# Nanobody substitutions at a site on 2-iminobutanoate/2-iminopropanoate deaminase

The target is the enzyme 2-iminobutanoate/2-iminopropanoate deaminase. The site spans helices and loops where small nonpolar residues lie among acidic ones.

Target sequence: MTTPPTTKTPLRTDGAPAPAHTFHQGVRKGPFVQVSGQGPQDPATGEYLFPGDVAAQTTRTLENVKAIVEASGATFDDVVMLRVYLTKREDFPVMNEAYGAFVAANSPSGVLPSRTTVFVGLPREEMLVEIDAFAVAD

Starting nanobody sequence: EVQLVESGGGLVQAGGSLRLSCVASGITDGIIYMAWYRQPPGNERDWVATIVGEYTKYADSVKGRFTVSRDNAKNTLYLQMNSLEPEDTATYYCWDIKRRIWGQGTLVTVSS

Every structure and binding effect described here is predicted by computation, not measured. Numbering is sequential along each chain, and residues belong to the nanobody unless labelled as the target's. The starting design meets the site with its framework and all three complementarity-determining regions (CDRs), and is the initial running best.

## 1. Lys57Arg + Lys98Leu + Arg100Asn

Lys57 in CDR2 forms a salt bridge with target Asp91 and hydrogen-bonds to the backbone of target Gly52. In CDR3, Arg100 pairs with target Glu63, while Lys98 has no stable partner.

The substitutions are predicted to be tolerated, leaving the running best unchanged. Arg57 keeps the salt bridge but loses the hydrogen bond, and neither Leu98 nor Asn100 engages the target. New packing of Arg57 against target Glu90 and Val94 may offset the losses.

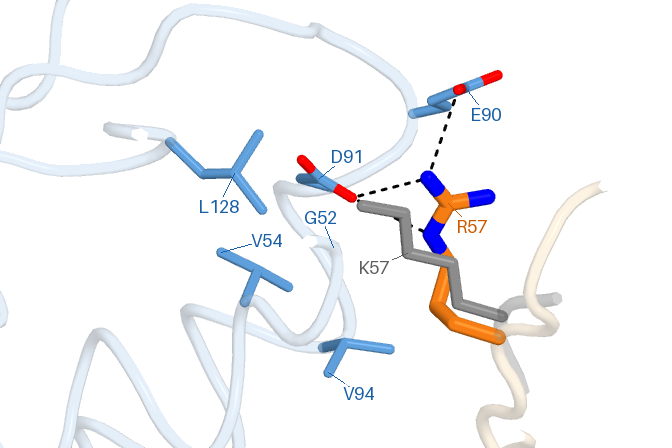
Lys57Arg near target Gly52, Glu90, Asp91 and Val94, with the old side chain gray, the new one orange and target residues blue. In every panel, a dashed line is a polar contact in that particular model; the text follows the consensus of the predictions, so the two can differ.

## 2. Val52Phe + Tyr55Arg + Ile97Val

In CDR2, Val52 rests against target Val94 and Glu97, and Tyr55 against target Pro93 and Glu97. Ile97 in CDR3 touches target Ala55.

This variant is predicted to diminish binding sharply, and no reliable pose emerges. Crowding by phenylalanine or loss of the tyrosine ring could be responsible.

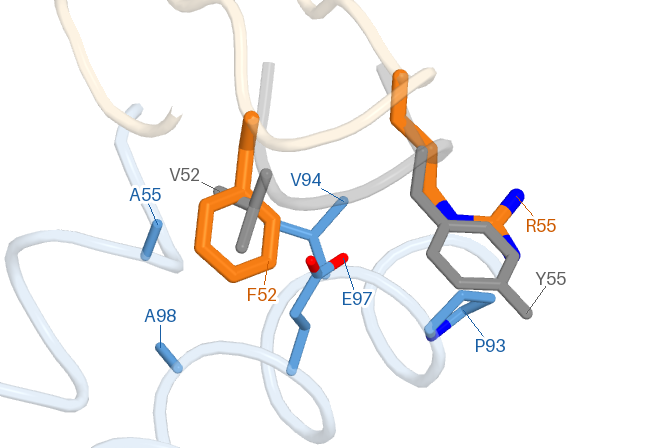
Val52Phe + Tyr55Arg beside target Pro93, Val94 and Glu97.

## 3. Val52Leu + Lys57Ser + Ile97Lys

Val52 contacts target Val94 and Glu97, Lys57 pairs with target Asp91, and Ile97 meets target Ala55.

The combination is predicted to be severely damaging. The nanobody cannot be placed with confidence, perhaps because two nonpolar contacts and a salt bridge are disturbed together.

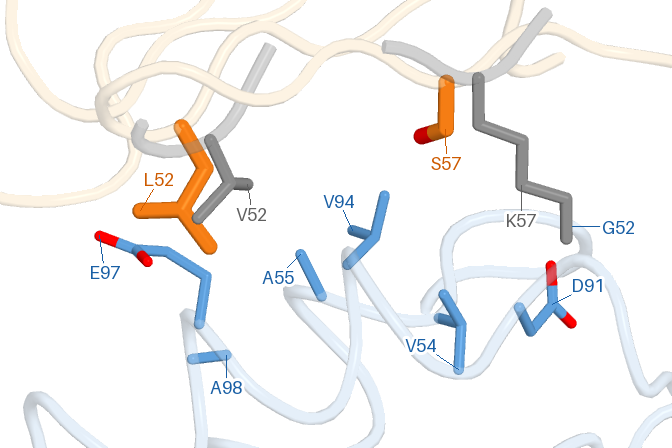
Val52Leu + Lys57Ser with target Asp91, Val94 and Glu97.

## 4. Ile97Asp

Aspartate replaces the isoleucine lying against target Ala55.

The modelled interface deteriorates greatly, leaving no dependable pose. A carboxylate probably suits this spot poorly, since it must shed water beside a methyl group and may repel nearby target Asp53.

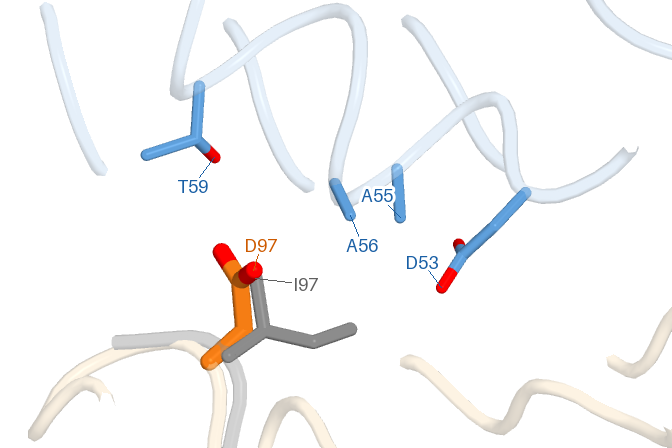
Ile97Asp laid onto the earlier pose, near target Asp53, Ala55 and Ala56.

## 5. Tyr33Arg + Thr50Ser + Ile97Val

Tyr33 in CDR1 lies against target Glu97 and Ala101, Thr50 in CDR2 hydrogen-bonds to target Asp53, and Ile97 contacts target Ala55.

Predicted binding diminishes steeply, and the geometry is unresolved. Lost aromatic packing is one possible cause. Ile97Val also appears in variant 2, but neither variant isolates it.

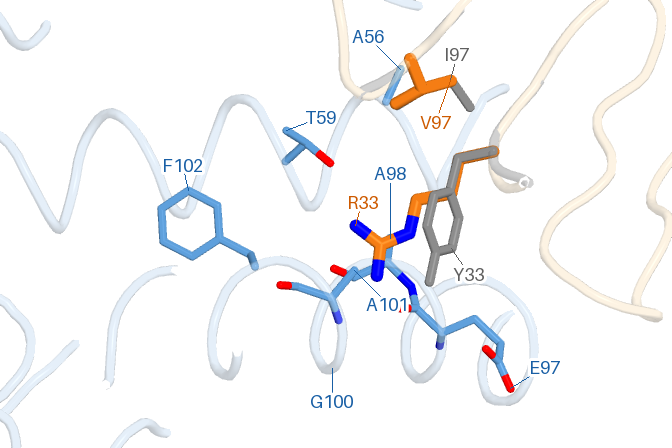
Tyr33Arg + Ile97Val superimposed on the earlier pose, with target Ala56, Glu97 and Ala101.

## 6. Tyr33Phe + Glu54Lys + Lys98Ile

Tyr33 touches target Glu97 and Ala101, whereas Glu54 in CDR2 and Lys98 make no lasting contact.

These substitutions are predicted to boost binding, and the variant becomes the running best. Phe33 keeps the old contacts and adds target Ala98, Ile98 grazes target Thr59, and Lys54 stays free. A more nonpolar face may suit these alanine-rich helices, though the individual contributions are unknown.

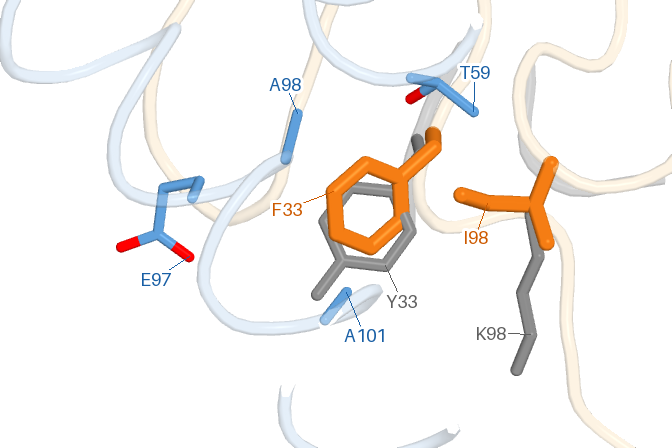
Tyr33Phe + Lys98Ile near target Thr59, Glu97, Ala98 and Ala101.

## 7. Tyr55Glu

The Tyr55 ring covers target Pro93 and Glu97.

Glutamate here is predicted to be highly damaging, with no credible pose. It likely sacrifices the favorable packing of a ring on proline while setting two negative charges side by side.

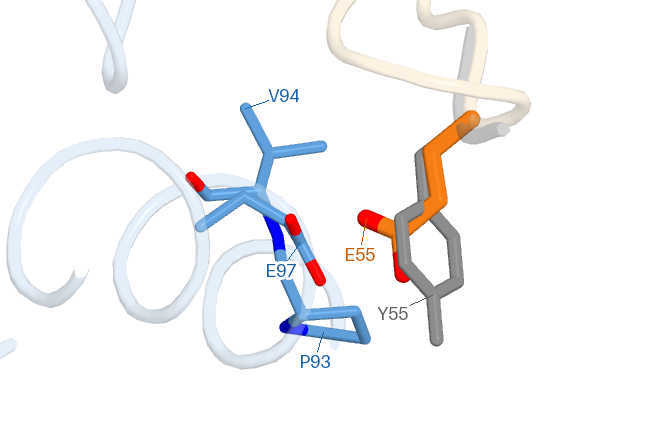
Tyr55Glu overlaid on the earlier pose, beside target Pro93, Val94 and Glu97.

## 8. Thr50Asp

Thr50 forms a hydrogen bond with target Asp53.

The substitution is predicted to diminish binding, and the nanobody's placement becomes uncertain. A charged aspartate side chain cannot donate that bond and probably repels its partner.

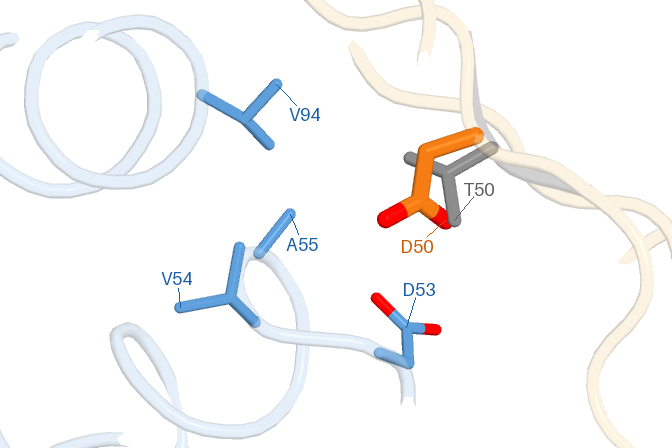
Thr50Asp near target Asp53, Val54 and Ala55.

## 9. Trp95Pro

Trp95 in CDR3 leans on target Phe50.

The modelled interface improves greatly, making this the running best. Pro95 has no persistent contact, but the pose shifts. Phe33 leaves target Glu97, Ala98 and Ala101 for target Ala55 and Ala56, while Ile32 in CDR1 reaches target Ala101. Removing bulk or restricting the backbone may let the nanobody settle more snugly.

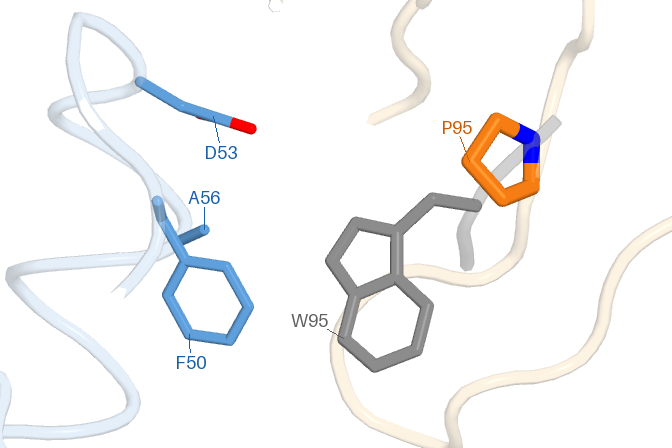
Trp95Pro with target Phe50, Asp53 and Ala56.

## 10. Ile32Thr + Thr50Ala + Val52Ser

Ile32 now touches target Ala101, Thr50 bonds to target Asp53, and Val52 contacts target Val94 and Glu97.

Binding is predicted to diminish drastically, and no trustworthy pose remains. The smaller side chains presumably give up both nonpolar packing and a hydrogen bond.

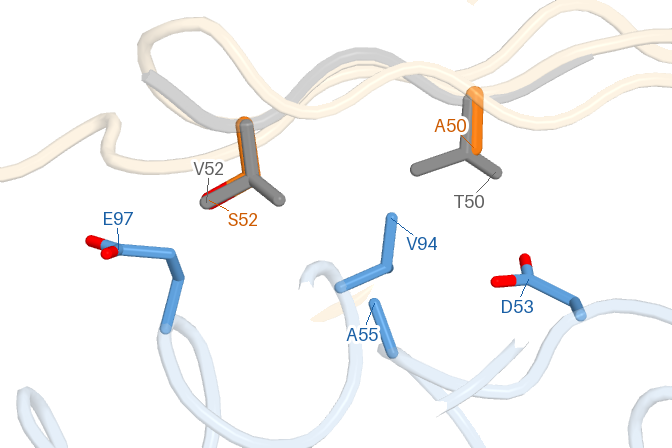
Thr50Ala + Val52Ser laid onto the earlier pose, near target Asp53, Val94 and Glu97.

## 11. Val52Ile + Ile98Glu + Arg100Lys

Val52 meets target Val94 and Glu97. In the current pose, Ile98 sits against target Ala56 and Thr59, and Arg100 forms a salt bridge with target Asp42.

The modelled interface deteriorates. Ile52 adds target Ala98, but Glu98 and Lys100 disengage, Phe33 loses target Ala56, and the Thr50 hydrogen bond disappears. These losses probably outweigh the extra packing.

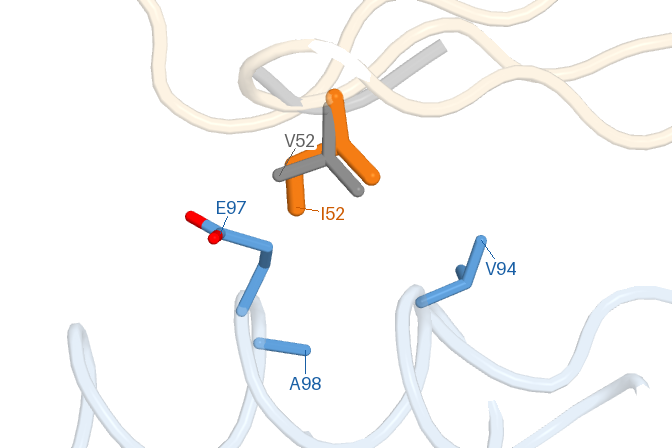
Val52Ile beside target Val94, Glu97 and Ala98.

## 12. Gly53Lys + Lys54Glu + Lys57Ser

In CDR2, Gly53 and Lys54 lack stable partners. Lys57 touches target Glu90 and pairs with target Asp91, but lies near the like charge of target Lys88.

This set is predicted to be advantageous and is carried forward as the running best. Lys53 forms a salt bridge with target Glu97, Ser57 brushes target Val94, and the restored Glu54 remains free. The gain may come from exchanging one salt bridge for another while relieving repulsion.

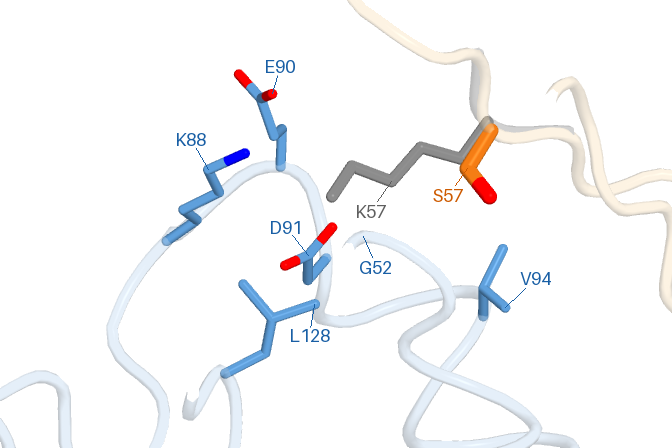
Lys57Ser among target Lys88, Glu90, Asp91 and Val94.

## 13. Ile32Leu + Ile98Val + Arg100His

Ile32 contacts target Ala101, Ile98 covers target Ala56 and Thr59, and Arg100 pairs with target Asp42.

Together the changes are predicted to be damaging. Leu32 and His100 lose their partners, and Val98 only skims target Thr59 and Glu63. Side-chain shape and reach appear to matter, and histidine is usually uncharged, making it a poor stand-in for arginine.

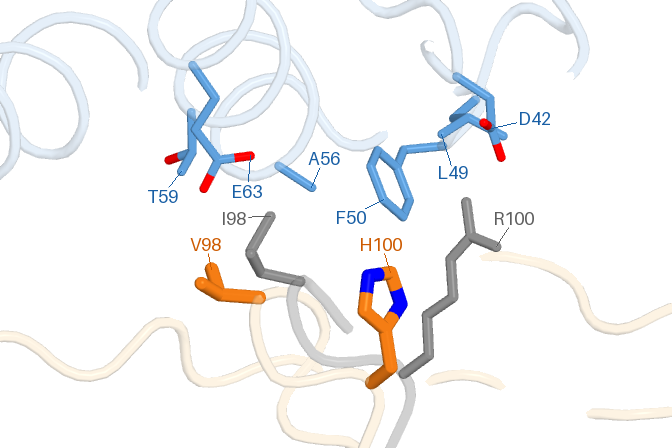
Ile98Val + Arg100His near target Asp42, Ala56, Thr59 and Glu63.

## 14. Phe33His + Tyr55Trp + Thr56Leu

Phe33 rests on target Ala55 and Ala56, and Tyr55 on target Pro93 and Glu97. Thr56 in CDR2 lightly touches target Val94.

The modelled interface deteriorates severely. Trp55 and Leu56 keep the same partners, but His33 retains only target Ala55. The Ile32 contact and Arg100 salt bridge vanish, and Ile98 loses target Ala56. A more polar ring or a bulkier CDR2 may unsettle the wider fit.

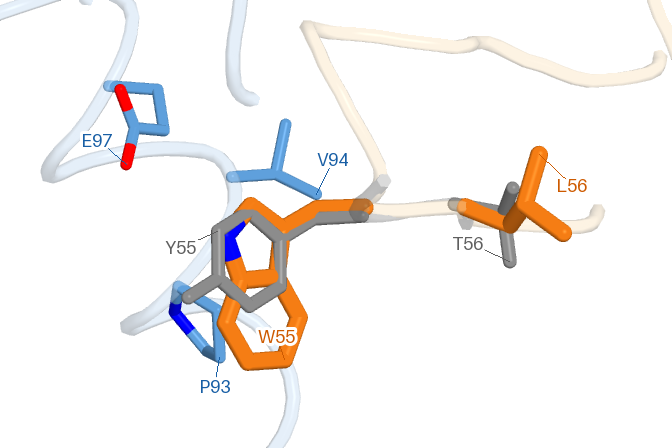
Tyr55Trp + Thr56Leu with target Pro93, Val94 and Glu97.

## 15. Phe33Tyr

This substitution returns a hydroxyl to the ring lying on target Ala55 and Ala56.

It is predicted to diminish binding. Tyr33 hydrogen-bonds to the backbone of target Ala55 and touches target Ala98. However, both it and Ile98 lose target Ala56, and Arg100 loses target Asp42. Accommodating the hydroxyl seems to cost more than the new bond provides.

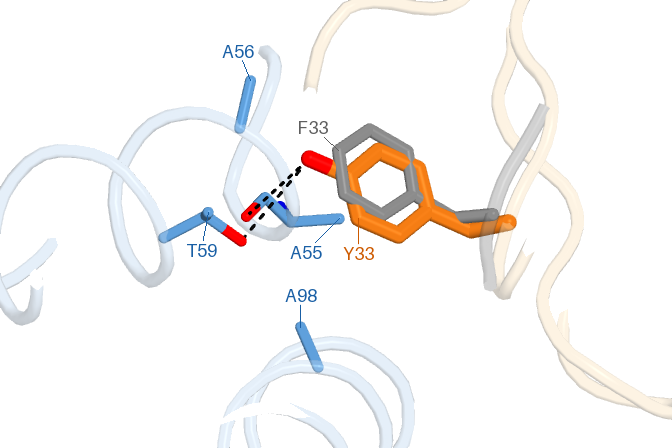
Phe33Tyr beside target Ala55, Ala56, Thr59 and Ala98.

## The best design and what the target wants

Variant 12 is the overall best and is predicted to bind far better than the starting design. It carries Tyr33Phe + Gly53Lys + Lys57Ser + Trp95Pro + Lys98Ile.

Final sequence: EVQLVESGGGLVQAGGSLRLSCVASGITDGIIFMAWYRQPPGNERDWVATIVKEYTSYADSVKGRFTVSRDNAKNTLYLQMNSLEPEDTATYYCPDIIRRIWGQGTLVTVSS

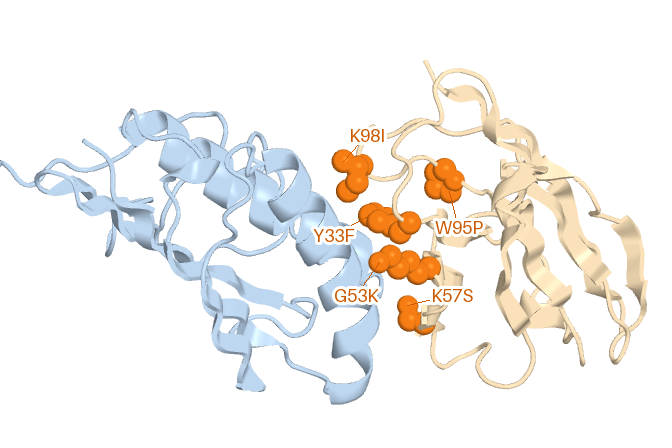
The final complex, with the target pale blue, the nanobody pale orange and side chains that differ from the start as orange spheres.

The predictions favor nonpolar side chains over the target's alanines: Phe33 on target Ala55 and Ala56, Ile98 on target Ala56 and Thr59, and Ile32 on target Ala101. Ile97 covers target Phe50, while Pro95 appears to help indirectly through the pose. In CDR2, they favor compact Val52 against target Glu97 and aromatic Tyr55 against target Pro93.

The modelled polar contacts center on the target's acids. Framework Tyr37 and CDR2 Thr50 hydrogen-bond to target Asp53, with framework Trp47 packed alongside. Lys53, framework Lys63 and Arg100 pair with target Glu97, Glu90 and Asp42, respectively.

The predictions disfavor acidic side chains at nanobody positions 50, 55 and 97 and, in the final pose, a hydroxyl on the Phe33 ring. They also lean toward keeping Ile32, Val52 and Arg100, although that evidence comes only from combined substitutions.